The surface this binder has to cover is awkward because it mixes two kinds of chemistry. Acidic side chains (Asp58, Asp61, Glu63, Glu73 and Glu80) call for positive partners, yet Lys77 sits among them and repels such partners. Beside them lies a greasier patch of Pro55, Trp65, Pro66 and Met69, which offers little to a charged group. The target is the toluene-4-monooxygenase system protein B from Pseudomonadota, and the binder is a nanobody. Structures and binding effects alike are computed, read from a structure prediction model's scoring of the interface; none is measured.

Target sequence: MSAFPILSRFQFDCHVKVVEAEPAQDMDALAAACAYHSIGLHVADQPGKILRIRPTTDGDDAEPWPRNMTVGEAGLKHYECIDIYFTDPGAA

Starting nanobody: QVQLVESGGGLVQSGDSLRLSCTASGRRIGNLVMGWYRQAPGKRRELVADIQYGKPPNYADSVKGRFTISRDNTKDTVYLQMNSLKPEDTAVYYCNALRTLTGTEYWGKGTQVTVSS

Folding the sequences together gives this model.
Amino acid sequence: MSAFPILSRFQFDCHVKVVEAEPAQDMDALAAACAYHSIGLHVADQPGKILRIRPTTDGDDAEPWPRNMTVGEAGLKHYECIDIYFTDPGAA
Amino acid sequence: QVQLVESGGGLVQSGDSLRLSCTASGRRIGNLVMGWYRQAPGKRRELVADIQYGKPPNYADSVKGRFTISRDNTKDTVYLQMNSLKPEDTAVYYCNALRTLTGTEYWGKGTQVTVSS
Repeated sequence: MSAFPILSRFQFDCHVKVVEAEPAQDMDALAAACAYHSIGLHVADQPGKILRIRPTTDGDDAEPWPRNMTVGEAGLKHYECIDIYFTDPGAA
Repeated sequence: QVQLVESGGGLVQSGDSLRLSCTASGRRIGNLVMGWYRQAPGKRRELVADIQYGKPPNYADSVKGRFTISRDNTKDTVYLQMNSLKPEDTAVYYCNALRTLTGTEYWGKGTQVTVSS
């Protein structure tokens, strides 16, 4: 399975970014890839927080995908919009 | 809003197999607990199987070794493979989705499975 584009809606970034996703990446790796295009450019880093990913279509109260779930296991689709957001470590 | 649509029910003979499908719309399912329940006439709805990422699937004792739950998150679909069907498996089978953070549940309308002897 090959790399494909997704749409990153990173918390506090006013731009939606196209980011390359790979099926073998887990959610933490995908979050880091998304952060590369947002933190330090349009978004300040928040030390002590972690990043989580939830489907944009499910709304701001949606459960995040598990951190160790891969892009392939989650079933992410080409050009799917995802939310990446800061949260406290150990938050569900 | 979230909708769950079951399919694959029908009338079969004892010993036959059926595969139920449940497709979700309005929400992605990869981060939910997905399950199958059944209700026979005059009985309470009972858990048949559920599946959650990172845990082994859970089964009712009455179906262990005969039924298999699986999911395809790309299709937002959960399946129940039912082998070696018995007349006591006759019921309406319901798809269920549970949000782990809120405890909110979504239910399908159900699909009838009838197993004749």

Residues are numbered sequentially along each chain shown, not by an antibody scheme. Each step tests one or more mutations on the running best, which at first is the starting nanobody.

## Step 1: p.Arg28His/Tyr53Phe/Arg99His

Problem: In CDR1, Arg28 packs against the target's Pro55, pairs with Glu80 and hydrogen-bonds to the backbone of Gly75, while its own backbone bonds to Asp58. Tyr53 in CDR2 lies on Pro66, Asn68, Met69 and Glu73, with hydrogen bonds to Glu73 and the backbone of Asn68. Arg99 in CDR3 forms salt bridges with Asp61 and Glu63. Does p.Arg28His/Tyr53Phe/Arg99His reduce the binder's predicted affinity for the target?

Solution: Yes, predicted affinity falls by a large margin, and the running best is unchanged. The model cannot place the three new side chains with confidence, so their contacts cannot be read. Histidine is mostly uncharged at neutral pH, so weaker pairing with the target's acids may contribute, but the three mutations cannot be separated here.

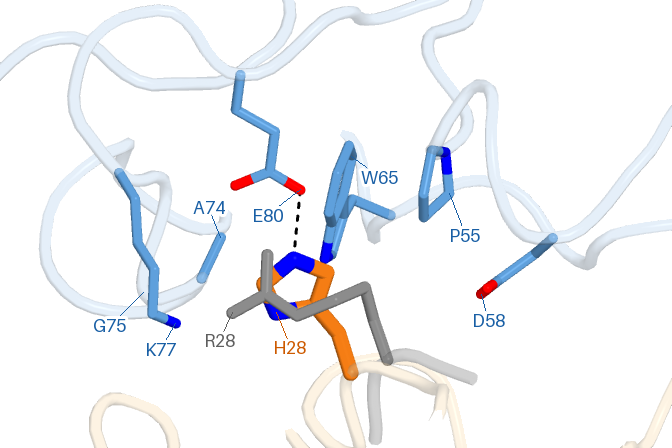
Close-up of p.Arg28His, old side chain gray and new one orange, with target residues including Pro55, Asp58, Gly75, Lys77 and Glu80 in blue. Each close-up shows one of several predicted models, with close polar atoms joined by dashes; the text follows the consensus of the predictions, so the two can differ.

## Step 2: p.Arg99Asn

Problem: Arg99 of the nanobody reaches two acids of the target, Asp61 and Glu63, and also hydrogen-bonds to the backbone of Asp61. Asparagine is shorter and neutral. Is it true that p.Arg99Asn would leave predicted binding unaffected?

Solution: No, binding is predicted to drop, and by a lot. The mutation is set aside. Asn99 makes only slight contact with Asp61 and Glu63. Nearby, Thr100 gains a side-chain hydrogen bond to Glu63, but Leu101 loses its backbone one. The likely reason is the missing positive charge opposite two acids.

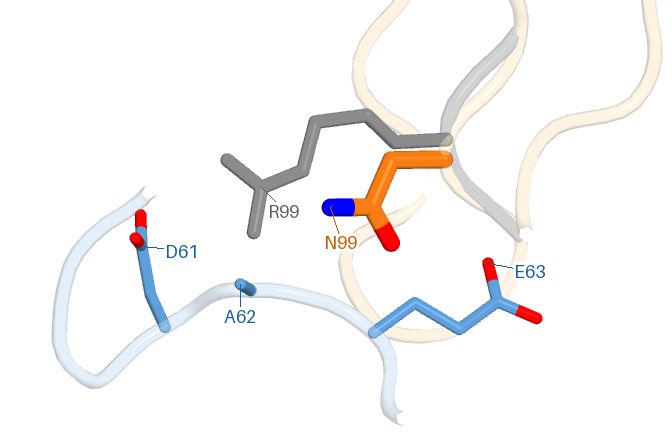
Close-up of p.Arg99Asn beside the target's Asp61, Ala62 and Glu63.

## Step 3: p.Arg28Gln

Problem: Back to Arg28, now alone. It packs on the target's Pro55, forms a salt bridge with Glu80 and bonds to the backbone of Gly75, despite having Lys77 close by. Glutamine keeps the polarity but not the charge. Claim: the p.Arg28Gln variant and the running best are predicted to bind the target about equally. True or false?

Solution: False; the variant is predicted to bind far worse, so Arg28 stays. No trustworthy placement emerges for Gln28. A neutral side chain cannot form the salt bridge with Glu80, which probably accounts for part of the loss.

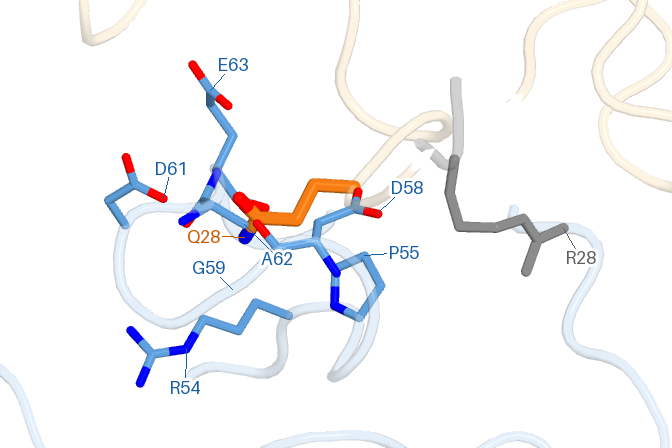
Close-up of p.Arg28Gln, laid onto the earlier design's pose, near target residues including Pro55, Asp58 and Asp61.

## Step 4: p.Arg99Lys

Problem: Arg99 still holds the target's Asp61 and Glu63 through its charge. Lysine is also positive, but has a slimmer end group. If we swap in the p.Arg99Lys variant, does the model expect the binder to hold onto the target any differently?

Solution: Yes, it is predicted to hold on better, and Lys99 joins the running best. Lys99 keeps the salt bridge with Asp61, the hydrogen bond to that residue's backbone and the packing on Glu63, but gives up the salt bridge with Glu63. Elsewhere Arg27 gains a salt bridge with Asp61, and Asn31 shifts its packing from Glu63 to Pro64 and bonds to the backbone there. The added Arg27 pairing may help, though these contacts explain the gain only in part.

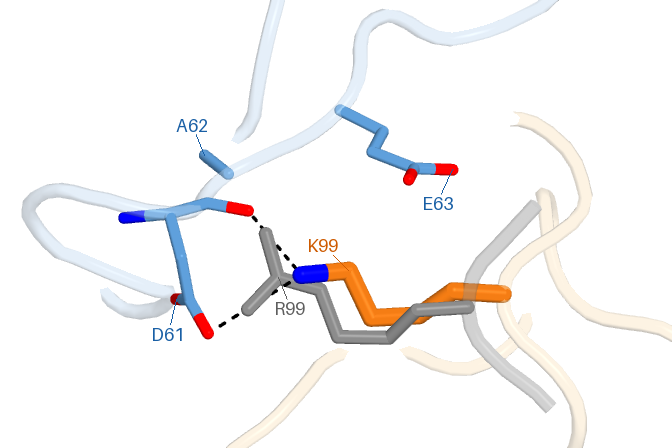
Close-up of p.Arg99Lys beside the target's Asp61, Ala62 and Glu63.

## Step 5: p.Leu98Glu/Leu101Arg/Thr104Ile

Problem: All three positions are in CDR3. Leu101 packs on the target's Glu63 and Ala92, and its backbone bonds to Glu63. Leu98 and Thr104 have no steady contact with the target. Is the p.Leu98Glu/Leu101Arg/Thr104Ile variant predicted to bind less well than the running best?

Solution: Yes, much less well, and the running best stands. Arg101 keeps the backbone bond to Glu63, packs on Glu63 and Pro64, and bonds to the backbones of Ala91 and Ala92. It also comes close to the target's Arg52, and that like-charge clash may be one cost. Asn31 loses its bond to the backbone of Pro64; Thr100 gains a side-chain bond to Glu63 as Thr102 loses one. Glu98 and Ile104 still touch nothing steadily, and no single mutation can be blamed.

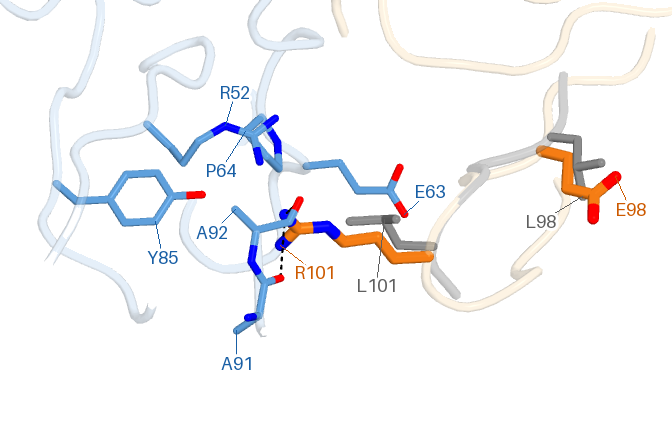
Close-up of p.Leu98Glu and p.Leu101Arg, with target residues including Arg52, Glu63, Pro64 and Ala92.

## Step 6: p.Asn31Asp/Tyr53His/Leu101Glu

Problem: Asn31 in CDR1 bonds to the backbones of the target's Glu63 and Pro64 and packs on Pro64 and Trp65. Tyr53 covers Pro66, Asn68, Met69 and Glu73, and Leu101 rests on Glu63 and Ala92. Two of the replacements are acids. Does p.Asn31Asp/Tyr53His/Leu101Glu reduce the predicted affinity?

Solution: Yes, affinity is predicted to fall sharply, and none of the three is kept. The new side chains have no reliable position in the model. Bringing two negative charges near Glu63 plausibly causes repulsion, but the share of each mutation remains unknown.

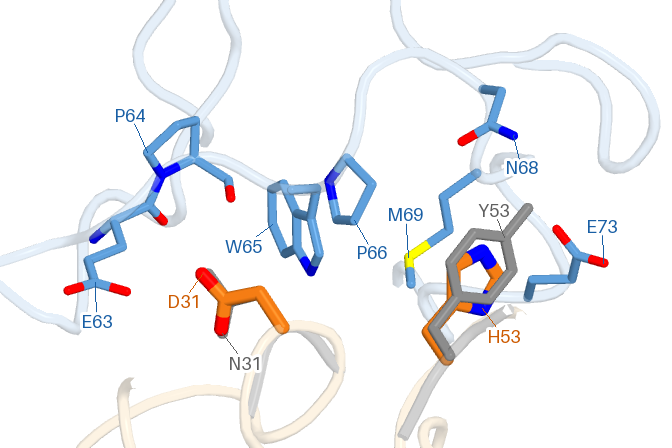
Close-up of p.Asn31Asp and p.Tyr53His, laid onto the earlier design's pose, with target residues including Glu63, Trp65, Pro66, Met69 and Glu73.

## Step 7: p.Arg27Ser/Arg28Ala/Tyr53Gln

Problem: Arg27 packs on the target's Asp58 and forms salt bridges with Asp58 and Asp61. Its neighbor Arg28 pairs with Glu80, and Tyr53 spans Pro66 to Glu73. Is it true that p.Arg27Ser/Arg28Ala/Tyr53Gln would leave predicted binding unaffected?

Solution: No, binding is predicted to drop steeply, so the running best carries on as before. Where the replacements sit is too uncertain to list contacts. Removing two positive charges that face acids is a likely contributor, although the bundle does not show how much Tyr53 matters.

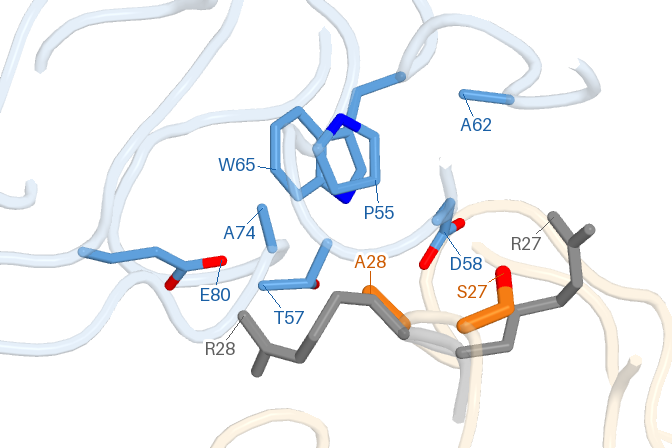
Close-up of p.Arg27Ser and p.Arg28Ala, laid onto the earlier design's pose, with target residues including Pro55, Asp58 and Glu80.

## Step 8: p.Arg28Tyr

Problem: Arg28 touches both characters of the site, packing on the target's Pro55 and pairing with Glu80. Tyrosine brings a large aromatic ring and a hydroxyl instead of a charge. Claim: the p.Arg28Tyr variant and the running best are predicted to bind about equally. True or false?

Solution: False; the variant is predicted to bind far worse, and it is dropped. Yet Tyr28 is not idle: it packs on Pro55, Trp65, Leu76 and Glu80, and hydrogen-bonds to Glu80 and the backbone of Lys77. Meanwhile Arg27 loses its salt bridge with Asp61, and Asn31 trades its contacts with Pro64 for packing on Glu63. The neutral ring probably cannot make up for the lost charge pairing.

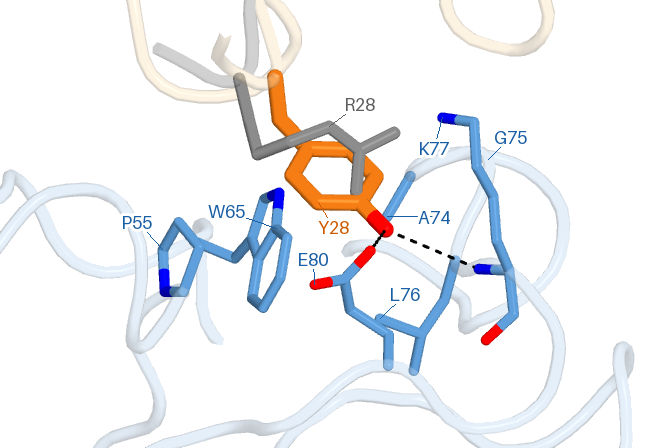
Close-up of p.Arg28Tyr among target residues including Pro55, Trp65, Leu76, Lys77 and Glu80.

## Step 9: p.Arg28Val

Problem: The same arginine, with its salt bridge to the target's Glu80 and its bond to the backbone of Gly75, now gives way to a short, greasy side chain. If we swap in the p.Arg28Val variant, is the binder expected to hold on any differently?

Solution: Yes, it is predicted to lose much of its hold, and Arg28 remains. The model offers no dependable view of Val28. Valine can neither pair with an acid nor hydrogen-bond through its side chain, which likely matters here.

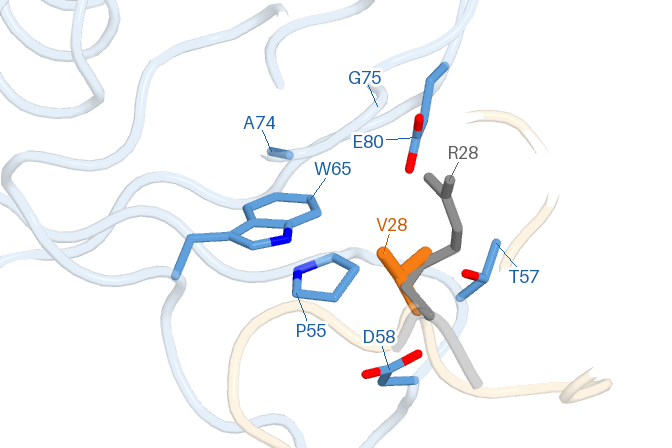
Close-up of p.Arg28Val, laid onto the earlier design's pose, with target residues including Pro55, Asp58, Trp65 and Glu80.

## Step 10: p.Arg28Thr

Problem: Threonine is about as small as valine but carries a hydroxyl. It would replace the Arg28 that packs on the target's Pro55 and reaches Gly75 and Glu80. Is the p.Arg28Thr variant predicted to bind less well than the running best?

Solution: Yes, far less well, so the mutation is not carried forward. Thr28's placement is too unsure to interpret. Its small polar group probably does not replace a long, charged side chain.

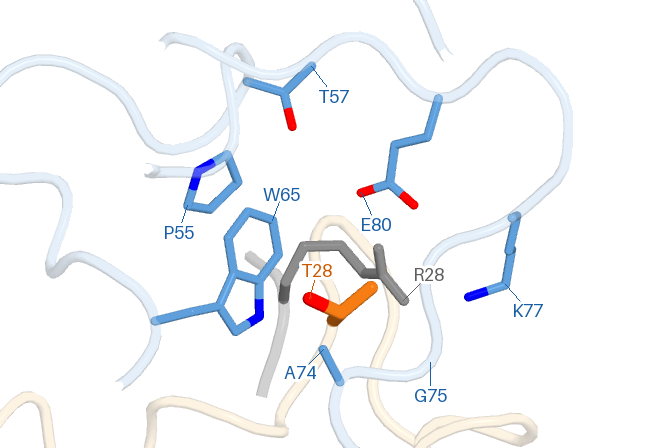
Close-up of p.Arg28Thr with target residues including Pro55, Gly75, Lys77 and Glu80.

## Step 11: p.Gly30Leu

Problem: Gly30 in CDR1 has no side chain and only grazes the target's Trp65 and Met69. Leucine would add a bulky greasy group beside that greasy pair. Does p.Gly30Leu reduce the predicted affinity?

Solution: Yes, predicted affinity drops by a large margin, and Gly30 stays. Leu30 cannot be positioned with confidence, so any clash is unseen; too much bulk in a tight spot is a reasonable guess.

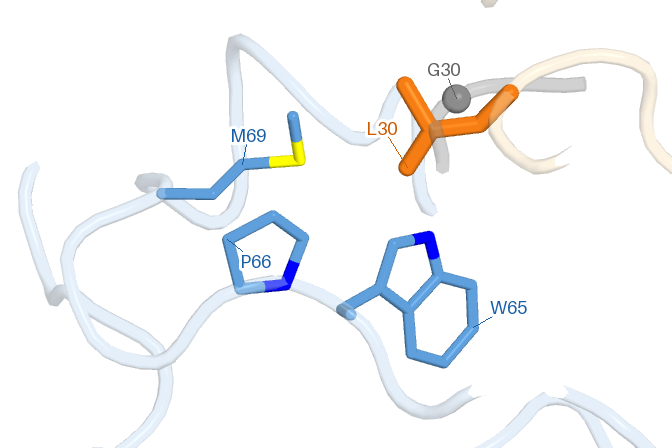
Close-up of p.Gly30Leu near the target's Trp65, Pro66 and Met69.

## Step 12: p.Gly26His

Problem: Gly26, at the start of CDR1, just brushes the target's Thr57 and Asp58. Histidine adds a sizeable ring. Is it true that p.Gly26His would leave predicted binding unaffected?

Solution: No, binding is predicted to drop, plainly though not drastically, and the running best stays put. His26 makes no more of Thr57 and Asp58 than glycine does. Thr100 gains a side-chain bond to Glu63, but Arg27 loses its salt bridge with Asp61 and Asn31 its bond to the backbone of Pro64. The added bulk may disturb these neighbors.

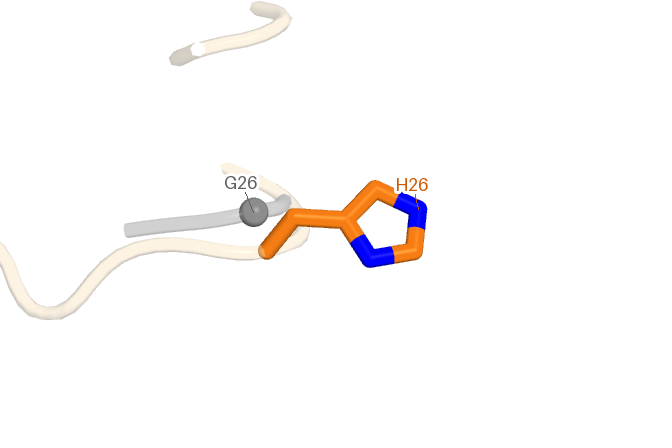
Close-up of p.Gly26His, with no target residue close enough to be drawn.

## Step 13: p.Gly30Ala

Problem: Gly30 again, with its faint contact with the target's Trp65 and Met69. Alanine adds a single methyl group. Claim: the p.Gly30Ala variant and the running best are predicted to bind equally well. True or false?

Solution: False; the variant is predicted to bind better, and Ala30 enters the running best. It packs on Met69 and Ala74, while Asn31 gives up its packing on Pro64. A small greasy group seems to fill the space without crowding it.

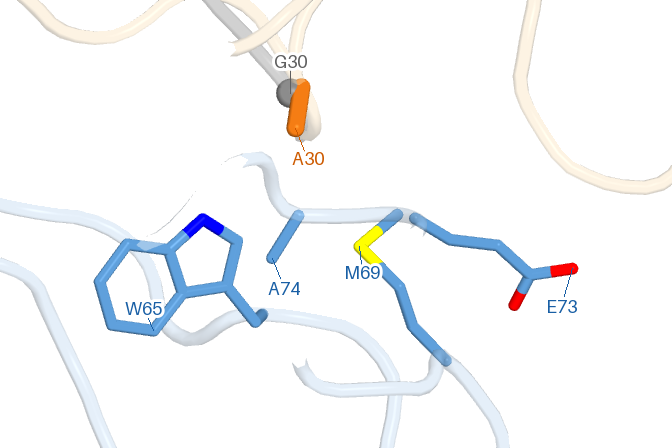
Close-up of p.Gly30Ala with the target's Trp65, Met69, Glu73 and Ala74.

## Step 14: p.Arg27His/Tyr53Leu/Lys99His

Problem: Arg27 pairs with the target's Asp58 and Asp61, and Lys99 pairs with Asp61 too. Tyr53 packs on Pro66, Met69 and Glu73, and hydrogen-bonds to Glu73 and the backbone of Asn68. If we swap in the p.Arg27His/Tyr53Leu/Lys99His variant, is the binder expected to hold on any differently?

Solution: Yes, it is predicted to lose its hold badly, and all three mutations are discarded. The model leaves the new side chains without a clear position. Weakened positive charge around Asp61 is a plausible cause, but the loss of the aromatic ring at 53 is mixed in with it.

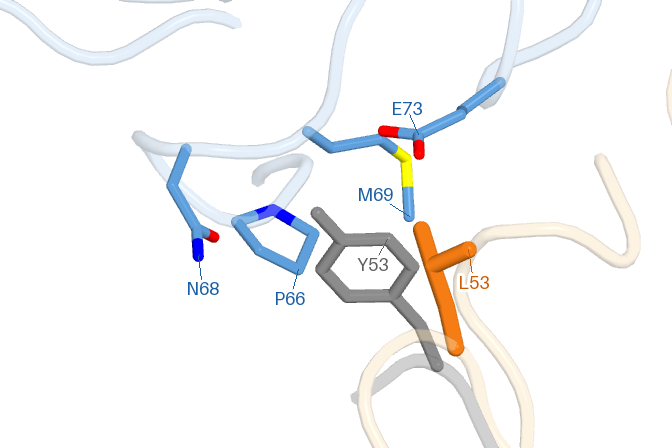
Close-up of p.Tyr53Leu, laid onto the earlier design's pose, with the target's Pro66, Asn68, Met69 and Glu73.

## Step 15: p.Arg28Lys

Problem: Lysine keeps the positive charge that Arg28 presents to the target's Glu80. What it lacks is arginine's broad, flat end group. Is the p.Arg28Lys variant predicted to bind less well than the running best?

Solution: Yes, much less well, and Arg28 is retained. Lys28 still pairs with Glu80, bonds to the backbone of Gly75 and packs on Pro55, adding Trp65 and Glu80. The backbone bond from position 28 to Asp58 is gone, however. Asn31 loses its bond to the backbone of Pro64, Thr102 its backbone bond to Glu63 and Asp76 its salt bridge with Lys77, while Thr74 gains contacts with Gly75 and Lys77. Charge alone therefore seems insufficient at 28, though the contacts do not fully explain so large a loss.

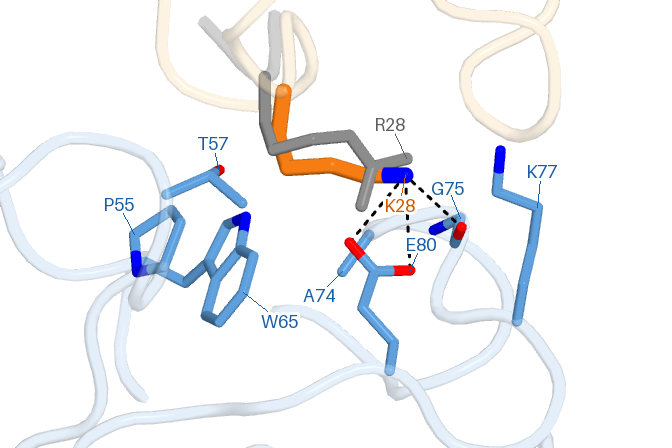
Close-up of p.Arg28Lys with target residues including Pro55, Trp65, Gly75, Lys77 and Glu80.

## Step 16: p.Val33Ile

Problem: Val33 belongs to CDR1 but has no steady contact with the target. Isoleucine is only slightly larger and just as greasy. Does p.Val33Ile reduce the predicted affinity?

Solution: No, predicted affinity seems steady, and the running best is left as it is. Ile33 makes no steady contact either, which fits so small a change away from the interface.

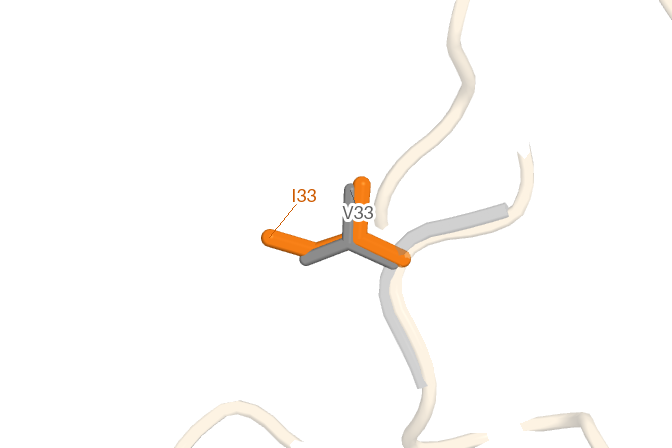
Close-up of p.Val33Ile, with no target residue close enough to be drawn.

## Step 17: p.Val33Ile/Tyr53Phe/Leu98Glu

Problem: Tyr53 lies on the target's Pro66, Met69 and Glu73, with hydrogen bonds to Glu73 and the backbone of Asn68. Phenylalanine keeps the ring but drops the hydroxyl. Val33 and Leu98 have no steady contact. Is it true that p.Val33Ile/Tyr53Phe/Leu98Glu would leave predicted binding unaffected?

Solution: No, binding is predicted to rise, and all three mutations are carried into the running best. Phe53 packs on Pro66, Asn68 and Met69 but loses both hydrogen bonds; Ile33 and Glu98 still lack steady contacts. A purely greasy ring may suit Pro66 and Met69. Since p.Val33Ile alone changes little, the gain probably involves Tyr53Phe, Leu98Glu or the combination, which this step cannot untangle.

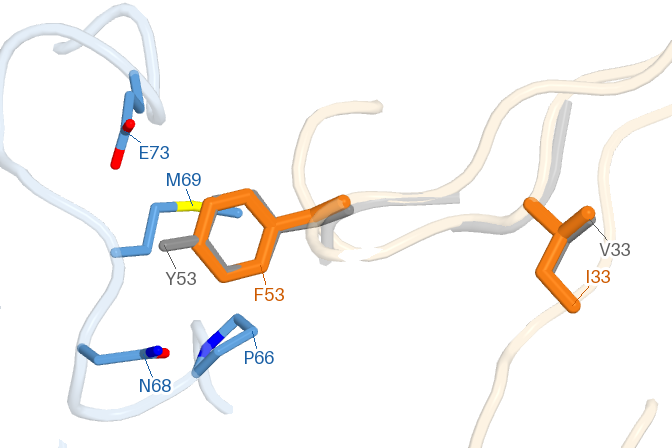
Close-up of p.Val33Ile and p.Tyr53Phe with the target's Pro66, Asn68, Met69 and Glu73.

## The overall best

The last running best is the best design overall, predicted to bind far better than the starting nanobody. It carries Ala30, Ile33, Phe53, Glu98 and Lys99.

Final nanobody: QVQLVESGGGLVQSGDSLRLSCTASGRRIANLIMGWYRQAPGKRRELVADIQFGKPPNYADSVKGRFTISRDNTKDTVYLQMNSLKPEDTAVYYCNAEKTLTGTEYWGKGTQVTVSS

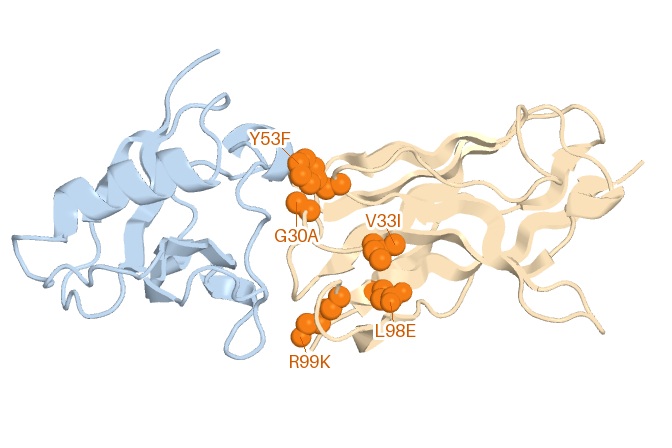
The whole final complex, target pale blue and nanobody pale orange, with the side chains that differ from the start as orange spheres.

## What this target wants from a binder

The predictions favor positive charge where the target is acidic, but the exact side chain matters. Position 28 is the strictest: arginine outdoes glutamine, tyrosine, valine, threonine and even lysine, each tested alone, so neither charge, ring nor small size replaces it. At 99, lysine is preferred to arginine, and neutral asparagine is strongly disfavored; histidine fails only in bundles. Arg27 pairs with Asp58 and Asp61 and looks worth keeping, though its replacements were never tested alone.

On the greasy side, position 30 favors a small group: alanine over glycine, with leucine far too much. Position 53 appears to want an aromatic ring on Pro66 and Met69. Phenylalanine features in the best design but also in one poor bundle, and histidine, glutamine and leucine appear only in poor bundles, so that lesson stays tentative. Asn31 and Leu101 contact the target around Glu63, where adding acids looks unwise, again on bundled evidence. Gly26 is best left without a bulky ring, and position 33 tolerates isoleucine with little effect.